Student: The target is the ribosomal silencing factor RsfS from Alphaproteobacteria.

Target sequence: MKKPKTLSSKQLLEFTLKSLENDKGIDIVSIDLVGRSSIADYMIVASGNTVRQVTAMANNLIKKYKEAGIKTPSPEGMSNGDWVLIDANDILVHIFRPEVRDFYSLEKMWEKSVEEITSDIIKN

Starting nanobody, numbered sequentially like the target: QVQLVETGGGLVQPGGSLRLSCTASGFTIDFFIMTWYRQAPGKQRELVAVIVTLDGSTNYTDSVRGRFTISRDNTKNMVYLQMNSLKPEDTAVYYCNVARGGSWGQGTQVTVSS

This is the structural model for those sequences.
Amino acid sequence: MKKPKTLSSKQLLEFTLKSLENDKGIDIVSIDLVGRSSIADYMIVASGNTVRQVTAMANNLIKKYKEAGIKTPSPEGMSNGDWVLIDANDILVHIFRPEVRDFYSLEKMWEKSVEEITSDIIKN
Amino acid sequence: QVQLVETGGGLVQPGGSLRLSCTASGFTIDFFIMTWYRQAPGKQRELVAVIVTLDGSTNYTDSVRGRFTISRDNTKNMVYLQMNSLKPEDTAVYYCNVARGGSWGQGTQVTVSS
């Protein structure tokens, strides 16, 4: 085992949620992917009101992961700050500006059938 | 920044086939609802097809059901639209997008003409 810490995926989730909460993340949601996808155990979605808040939340989380010995690849989307993706292996973290979050409707994919999603899209 | 680039359009005879490609950058399609829309001259942009990229489930507007197939390749970060049995009514600029719309690319022109 080459994990820098012996954190379970649930412990990593709690660590991550605490970091986002400490940085005043808005509408923080975690989605349990176990039994639904092999890509991660959890997905977290959160918002920051500005590009600066989004990038600060992302940078602080990455710094805390590094300090805890948790290895992550470079985040996607940091230069723009509308949407940042941090892949912490067992956990995928999405940080959005609120209007960008609404347009991507990420959370709906887990709660609705494709027929319901299609109907929602057609209604505008 | 999120970018979606459509390719593969062209001129084709009725009954023909085309395969459109959508290259995504700035995000990973694996976690999103990907769509194809089209806009014919003088008409509103309309939904054509939907794919939930995570599980591969799909849906289509009635006018293309059975003729068009949306698919994806998550490793290439690409979405496709296979269009068979093309009709003059399918003539439009075709756009891919994330979920309900957002930043629109230039699209790719499909022209079905004798």

All structures and binding changes here are computed predictions, not observations.

Is the nanobody a worse binder after Asp30Ser+Ile33Leu?

Tutor: No, it is predicted to bind about the same. Both mutations lie in CDR1, but neither version has a reliable pose, so contacts cannot be compared. The starting nanobody remains the parent sequence.

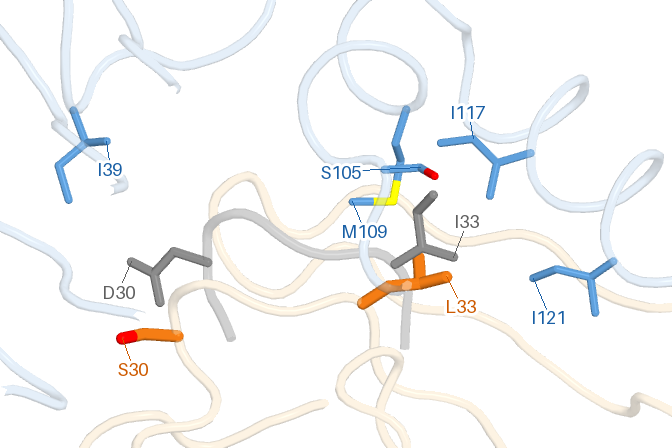
Asp30Ser+Ile33Leu near target Met109 and Ile117, with old side chains gray, new ones orange and target residues blue. Each close-up shows one of several predicted models, with close polar atoms joined by dashes; the discussion ignores those that don't recur across predictions.

Student: Does Asn59Phe+Arg100Trp raise, lower or preserve binding?

Tutor: It lowers predicted binding. Aromatic rings replace polar side chains in CDR2 and CDR3, with no dependable structure to explain the loss.

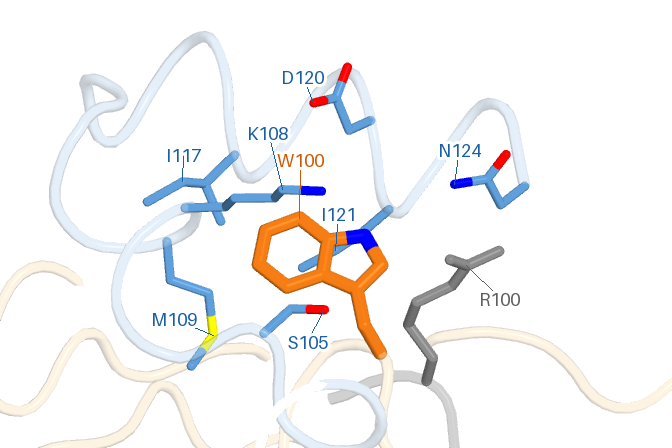
Arg100Trp with target Met109, Ile117 and Ile121.

Student: Is the Asp30Arg design a stronger binder than the parent sequence?

Tutor: No, it is modelled as weaker. The charge at this CDR1 position reverses, but the pose stays uncertain and the cause is unclear.

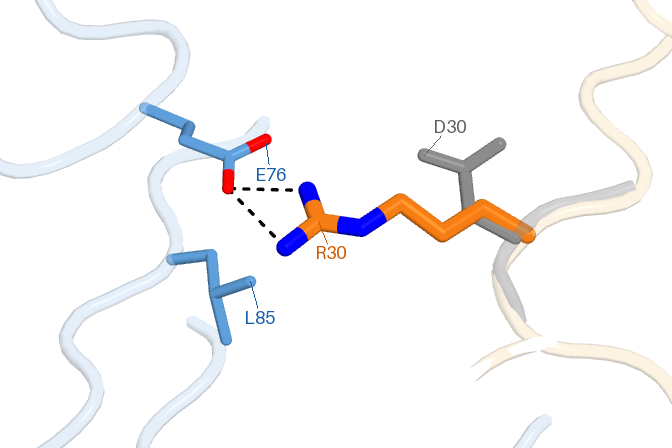
Asp30Arg with target Glu76 and Leu85, the old binder laid onto the new pose.

Student: How does Asn59His alter the interaction?

Tutor: The predicted interaction is diminished. An imidazole replaces an amide in CDR2, again without trustworthy contacts to interpret.

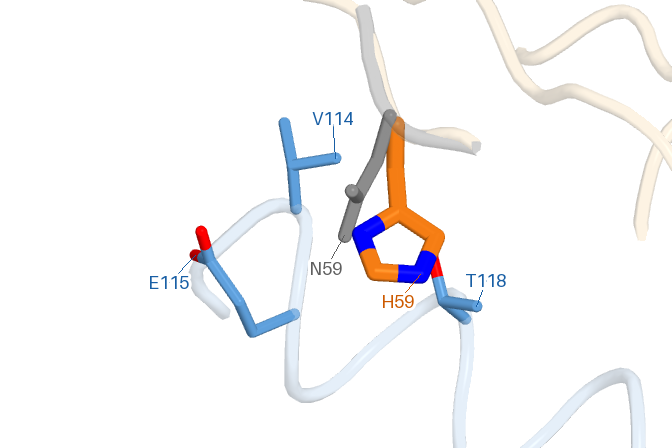
Asn59His with target Val114, Glu115 and Thr118, the old binder laid onto the new pose.

Student: Is binding worse after Asp30Arg+Ile33Phe+Val52Ala?

Tutor: No, it is predicted to be better, and this becomes the parent sequence. A credible pose emerges, with binder Arg30 forming a salt bridge to target Glu76. Binder Phe33 lies against target Met109, Trp110, Ser113, Val114 and Ile117, a largely hydrophobic surface that plausibly suits a broad ring. In CDR2, Ala52 touches target Trp110. This design alone cannot apportion the credit.

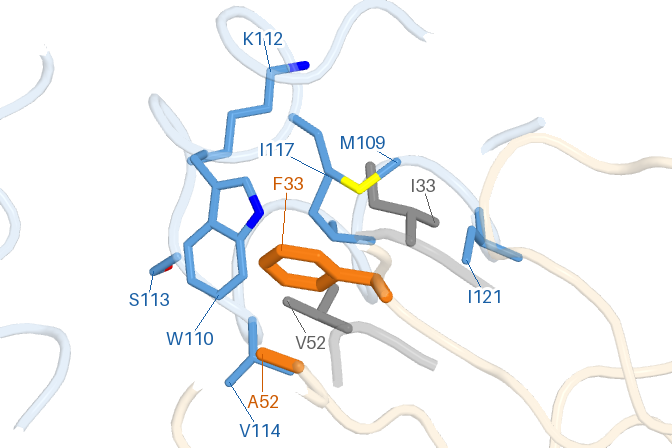
Ile33Phe+Val52Ala with target Met109, Trp110, Val114 and Ile117.

Student: What does Leu54Trp+Asp55Lys+Asn59Ile do to binding?

Tutor: It lowers predicted binding sharply, and the pose becomes unreliable. In the parent's CDR2, Leu54 meets target Ile39, Leu92 and Trp110, Asp55 touches target Ser37, and Asn59 hydrogen-bonds to target Thr118. Added bulk, reversed charge or the loss of that bond could each contribute.

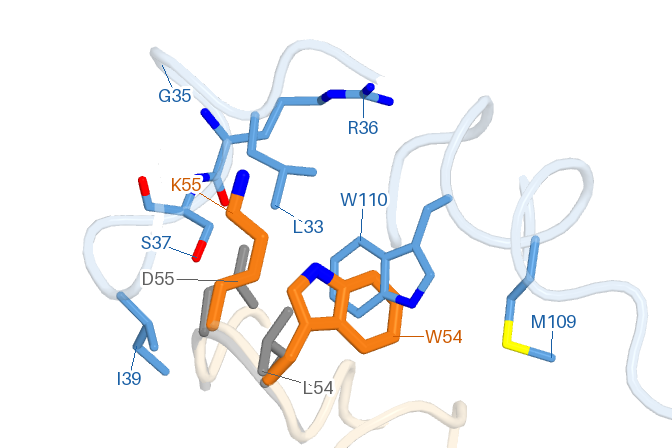
Leu54Trp+Asp55Lys laid onto the parent's pose, with target Ser37, Ile39 and Trp110.

Student: Is the Phe33Ile design stronger than the parent sequence?

Tutor: No, it is predicted to be weaker. Removing the ring that lies along target Met109, Trp110 and Ile117 leaves no convincing pose, even with binder Arg30 and Ala52 present. This suggests that Phe33 is important to the earlier gain, perhaps because isoleucine covers less surface.

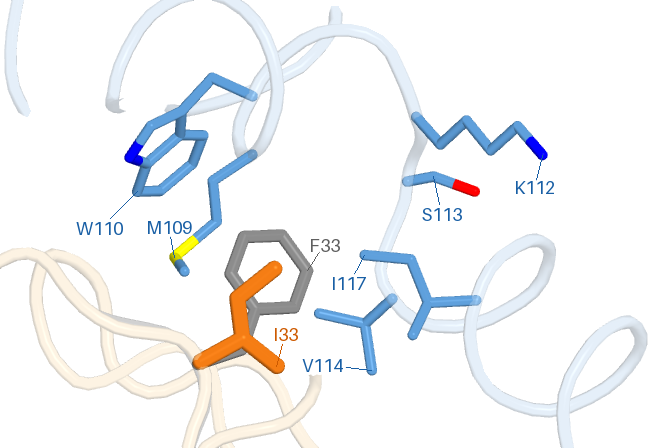
Phe33Ile with target Met109, Trp110, Val114 and Ile117.

Student: How does Phe31Leu+Phe32Lys+Phe33Tyr alter the interaction?

Tutor: The computed interaction is diminished, and the placement becomes uncertain. In the parent, Phe31 contacts target Trp83, Leu85, His94 and Leu106, while Phe32 meets target Tyr104, Leu106 and Met109. A smaller side chain, a charge and an extra hydroxyl may suit CDR1's mostly nonpolar surroundings poorly, but their effects cannot be separated.

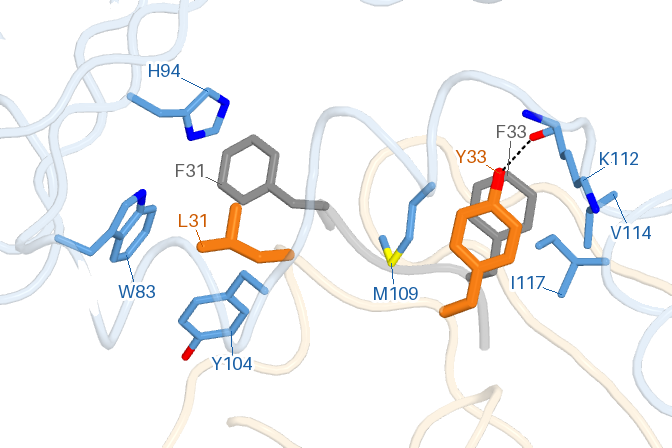
Phe31Leu+Phe33Tyr with target Trp83, His94, Met109 and Ile117.

Student: Is the nanobody a worse binder after Arg30Lys+Phe33Thr+Leu54Pro?

Tutor: Yes, it is expected to bind worse, and it has no settled pose. Lysine keeps the charge that pairs with target Glu76, but threonine lacks the ring, and proline constrains CDR2 where leucine meets target Trp110. Any of the three could matter.

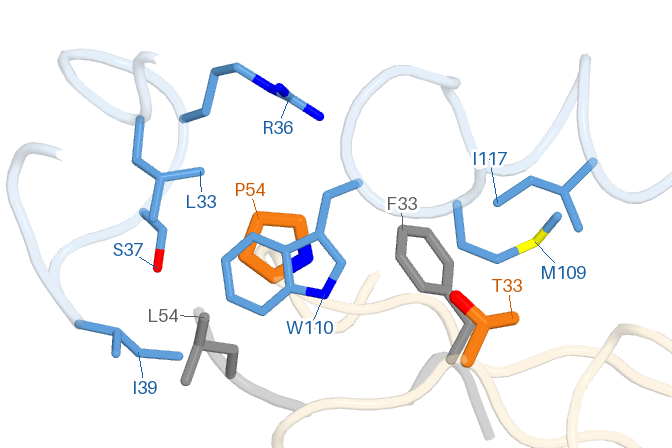
Phe33Thr+Leu54Pro with target Ile39, Met109, Trp110 and Ile117.

Student: Does Asn59Asp raise, lower or preserve binding?

Tutor: It roughly preserves predicted binding. The similarly shaped aspartate still touches target Val114, hydrogen-bonds to target Thr118 and also reaches target Glu115. Elsewhere, binder Arg30 gains a salt bridge to target Asp87, and binder Phe31 trades target Trp83 for Leu92. With no clear benefit, the parent sequence keeps Asn59.

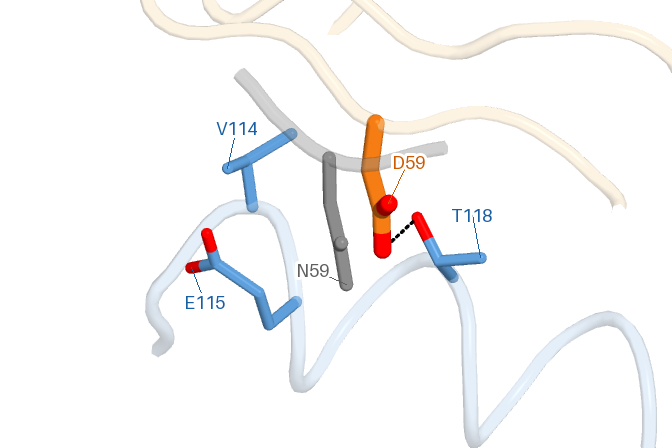
Asn59Asp with target Val114, Glu115 and Thr118.

Student: Is Phe32Pro+Arg100Phe a stronger binder?

Tutor: Yes, it is predicted to be stronger, and it becomes the parent sequence. In CDR3, Arg100 touches target Met109 and hydrogen-bonds to the backbone of target Phe103. Its replacement, Phe100, lies against target Met109, Ile117 and Ile121, natural partners for a nonpolar ring. Binder Pro32 keeps target Leu106 and Met109 while exchanging Tyr104 for Trp110.

The pose also shifts. Binder Phe27 gains a backbone hydrogen bond to target Glu76, binder Arg30 bonds to the backbone of target Trp83, and binder Phe31 leaves target Leu85, His94 and Leu106. Neither mutation can be credited alone.

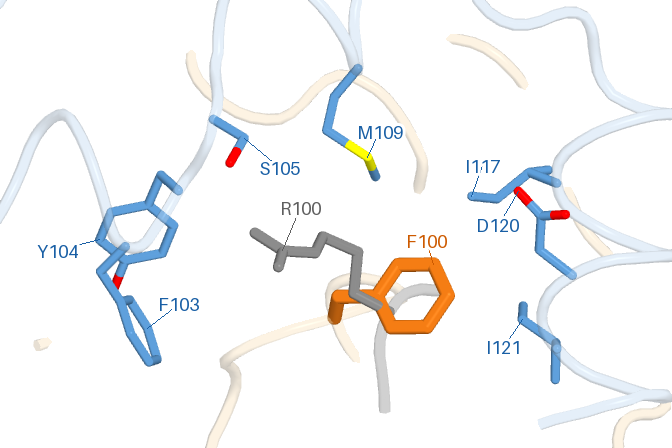
Arg100Phe with target Phe103, Met109, Ile117 and Ile121.

Student: How does Leu54Gln alter the interaction?

Tutor: The modelled interaction is diminished. Binder Leu54 nestles among target Leu33, Ser37, Ile39 and Trp110, with its backbone hydrogen-bonded to that serine. Glutamine keeps only the packing against target Ser37 and Trp110, so its polar tip probably suits the aliphatic residues poorly.

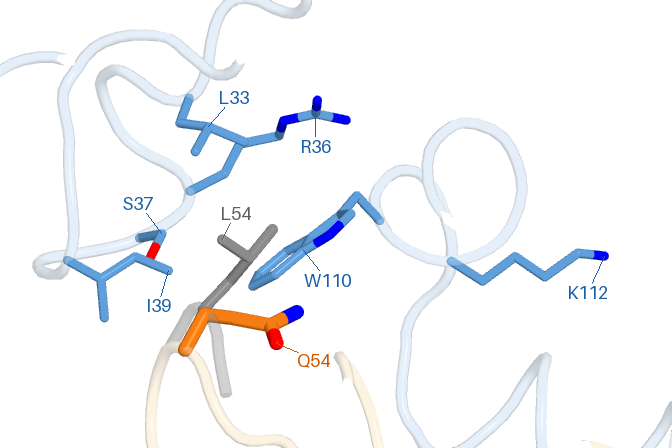
Leu54Gln with target Leu33, Ser37, Ile39 and Trp110.

Student: Is binding worse after Val50Ile?

Tutor: Yes, it is predicted to be far worse. Val50 in CDR2 rests against target Val114 and Ile117, whereas isoleucine gives no reliable pose. Both are hydrophobic, so there may simply be no room for another carbon.

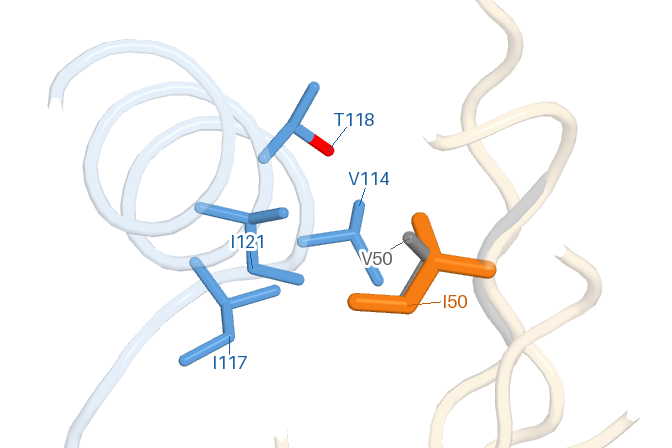
Val50Ile laid onto the parent's pose, with target Val114 and Ile117.

Student: What does Pro32Gly do to binding?

Tutor: It greatly lowers predicted binding. Proline's contacts with target Leu106, Met109 and Trp110 vanish, and glycine only grazes target Tyr104. The nanobody shifts and finds other contacts, but its Phe27 and Arg30 lose their hydrogen bonds to target Glu76 and Trp83, respectively. Proline probably supplies both packing and a stiffer CDR1.

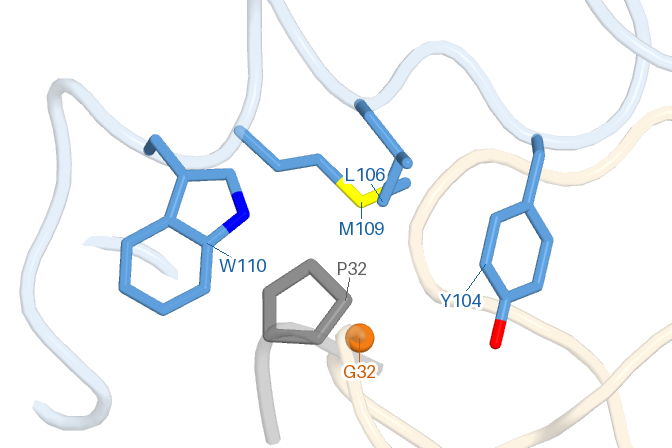
Pro32Gly with target Tyr104, Leu106, Met109 and Trp110.

Student: Is Phe33Met+Thr53Ser+Ser57Ile stronger than the parent sequence?

Tutor: No, it is computed to be much weaker, with an uncertain pose. The Phe33 ring goes, along with a methyl group from binder Thr53, which touches target Trp110. Binder Ser57, beside target Val114, gives way to a bulkier residue. Their separate effects are unknown.

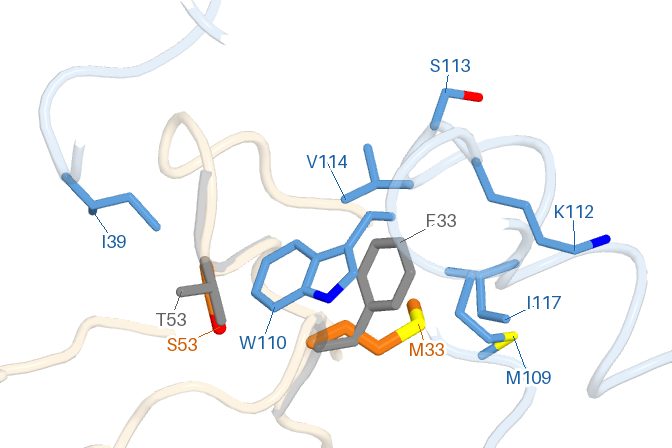
Phe33Met+Thr53Ser laid onto the parent's pose, with target Trp110, Val114 and Ile117.

Student: How does Gly26Leu alter the interaction?

Tutor: The predicted interaction is enhanced, and the mutation joins the parent sequence. Gly26 in CDR1 only brushes target Glu76, whereas leucine packs against it. Binder Arg30 gains a hydrogen bond to that glutamate's backbone, and binder Phe31 reaches target Tyr104. The added side chain may help seat the whole loop.

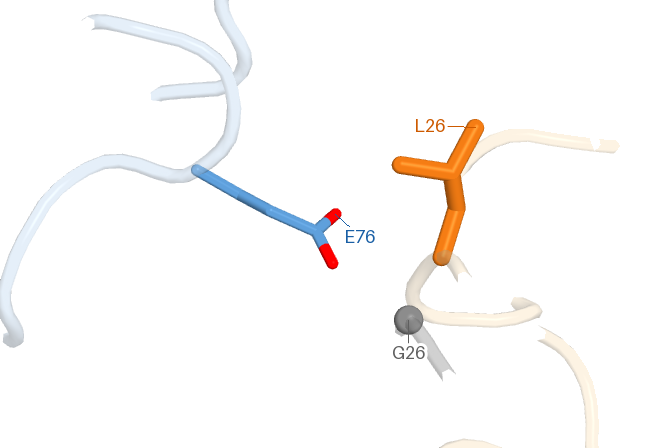
Gly26Leu with target Glu76.

Student: Is the nanobody a worse binder after Arg30His+Gly101Ser?

Tutor: Yes, far worse in the prediction. Binder Arg30 has a salt bridge to target Glu76 and hydrogen bonds to the backbones of target Glu76 and Trp83. The shorter, mostly neutral histidine instead bonds to target Asp87 and touches target Leu85 and Leu92. In CDR3, Gly101 skims target Phe103 and Tyr104, while serine makes no lasting contact. Losing the arginine network is a plausible cause, though serine may contribute.

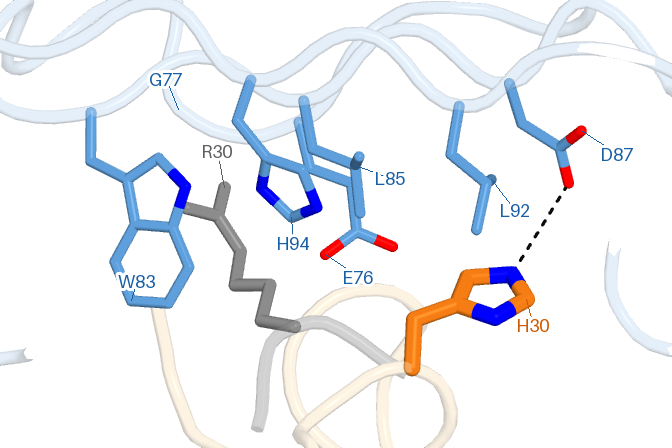
Arg30His with target Glu76, Trp83, Leu85 and Asp87.

Student: Does Leu54Tyr raise, lower or preserve binding?

Tutor: It lowers expected binding steeply. Tyrosine gains a hydrogen bond to the backbone of target Lys112 but, like glutamine, loses target Leu33, Ile39 and the bond to Ser37. CDR1 also rearranges its contacts, losing two hydrogen bonds to target Glu76. The site seems to prefer a compact aliphatic side chain.

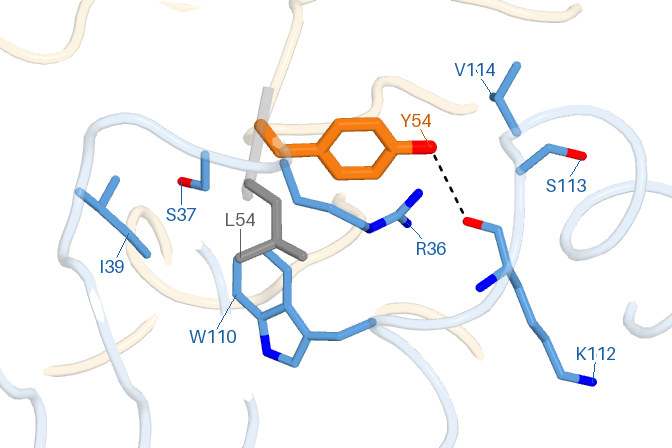
Leu54Tyr with target Ser37, Ile39, Trp110 and Lys112.

Student: Does Phe33Ile make the current parent sequence a stronger binder?

Tutor: No, it is predicted to be far weaker. Phenylalanine spans target Lys112, Ser113, Val114 and Ile117, while isoleucine reaches only the last of these. Binder Val50 gains contact with target Val114, apparently too little to compensate.

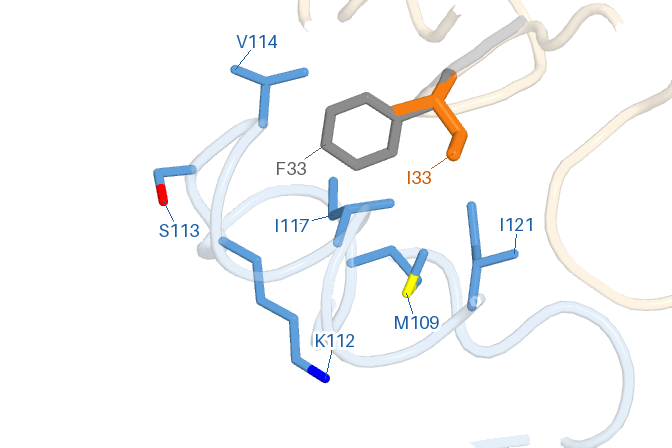
Phe33Ile with target Lys112, Ser113, Val114 and Ile117.

Student: Which design is best overall?

Tutor: The one carrying Gly26Leu+Asp30Arg+Phe32Pro+Ile33Phe+Val52Ala+Arg100Phe. It has a confidently modelled interface and is predicted to bind far better than the starting nanobody.

Final sequence: QVQLVETGGGLVQPGGSLRLSCTASLFTIRFPFMTWYRQAPGKQRELVAVIATLDGSTNYTDSVRGRFTISRDNTKNMVYLQMNSLKPEDTAVYYCNVAFGGSWGQGTQVTVSS

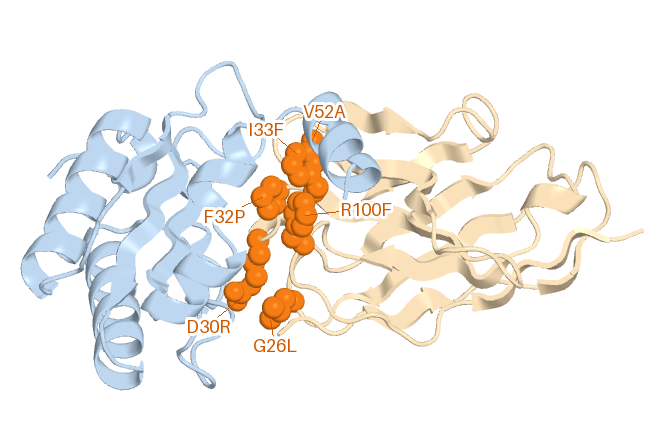
The final complex, with the target pale blue, the binder pale orange and side chains that differ from the start as orange spheres.

Student: What does this target want from a binder?

Tutor: The predictions favor closely fitted hydrophobic contact, much of it through CDR1. They favor phenylalanine at binder position 33, against target Val114 and Ile117, and proline at 32, against target Leu106, Met109 and Trp110. Around target Glu76, they favor packing from binder Leu26 and the long, positive side chain of Arg30, although that arginine alone weakens predicted binding in the starting nanobody.

In CDR2, they favor leucine at 54, valine at 50 and a small hydrogen-bonding residue, asparagine or aspartate, at 59. In CDR3, Phe100 adds nonpolar contact with target Met109 and Ile117, though its benefit is never isolated.

The predictions argue against isoleucine at binder position 33 or 50, glycine at 32, and polar or bulky aromatic replacements at 54.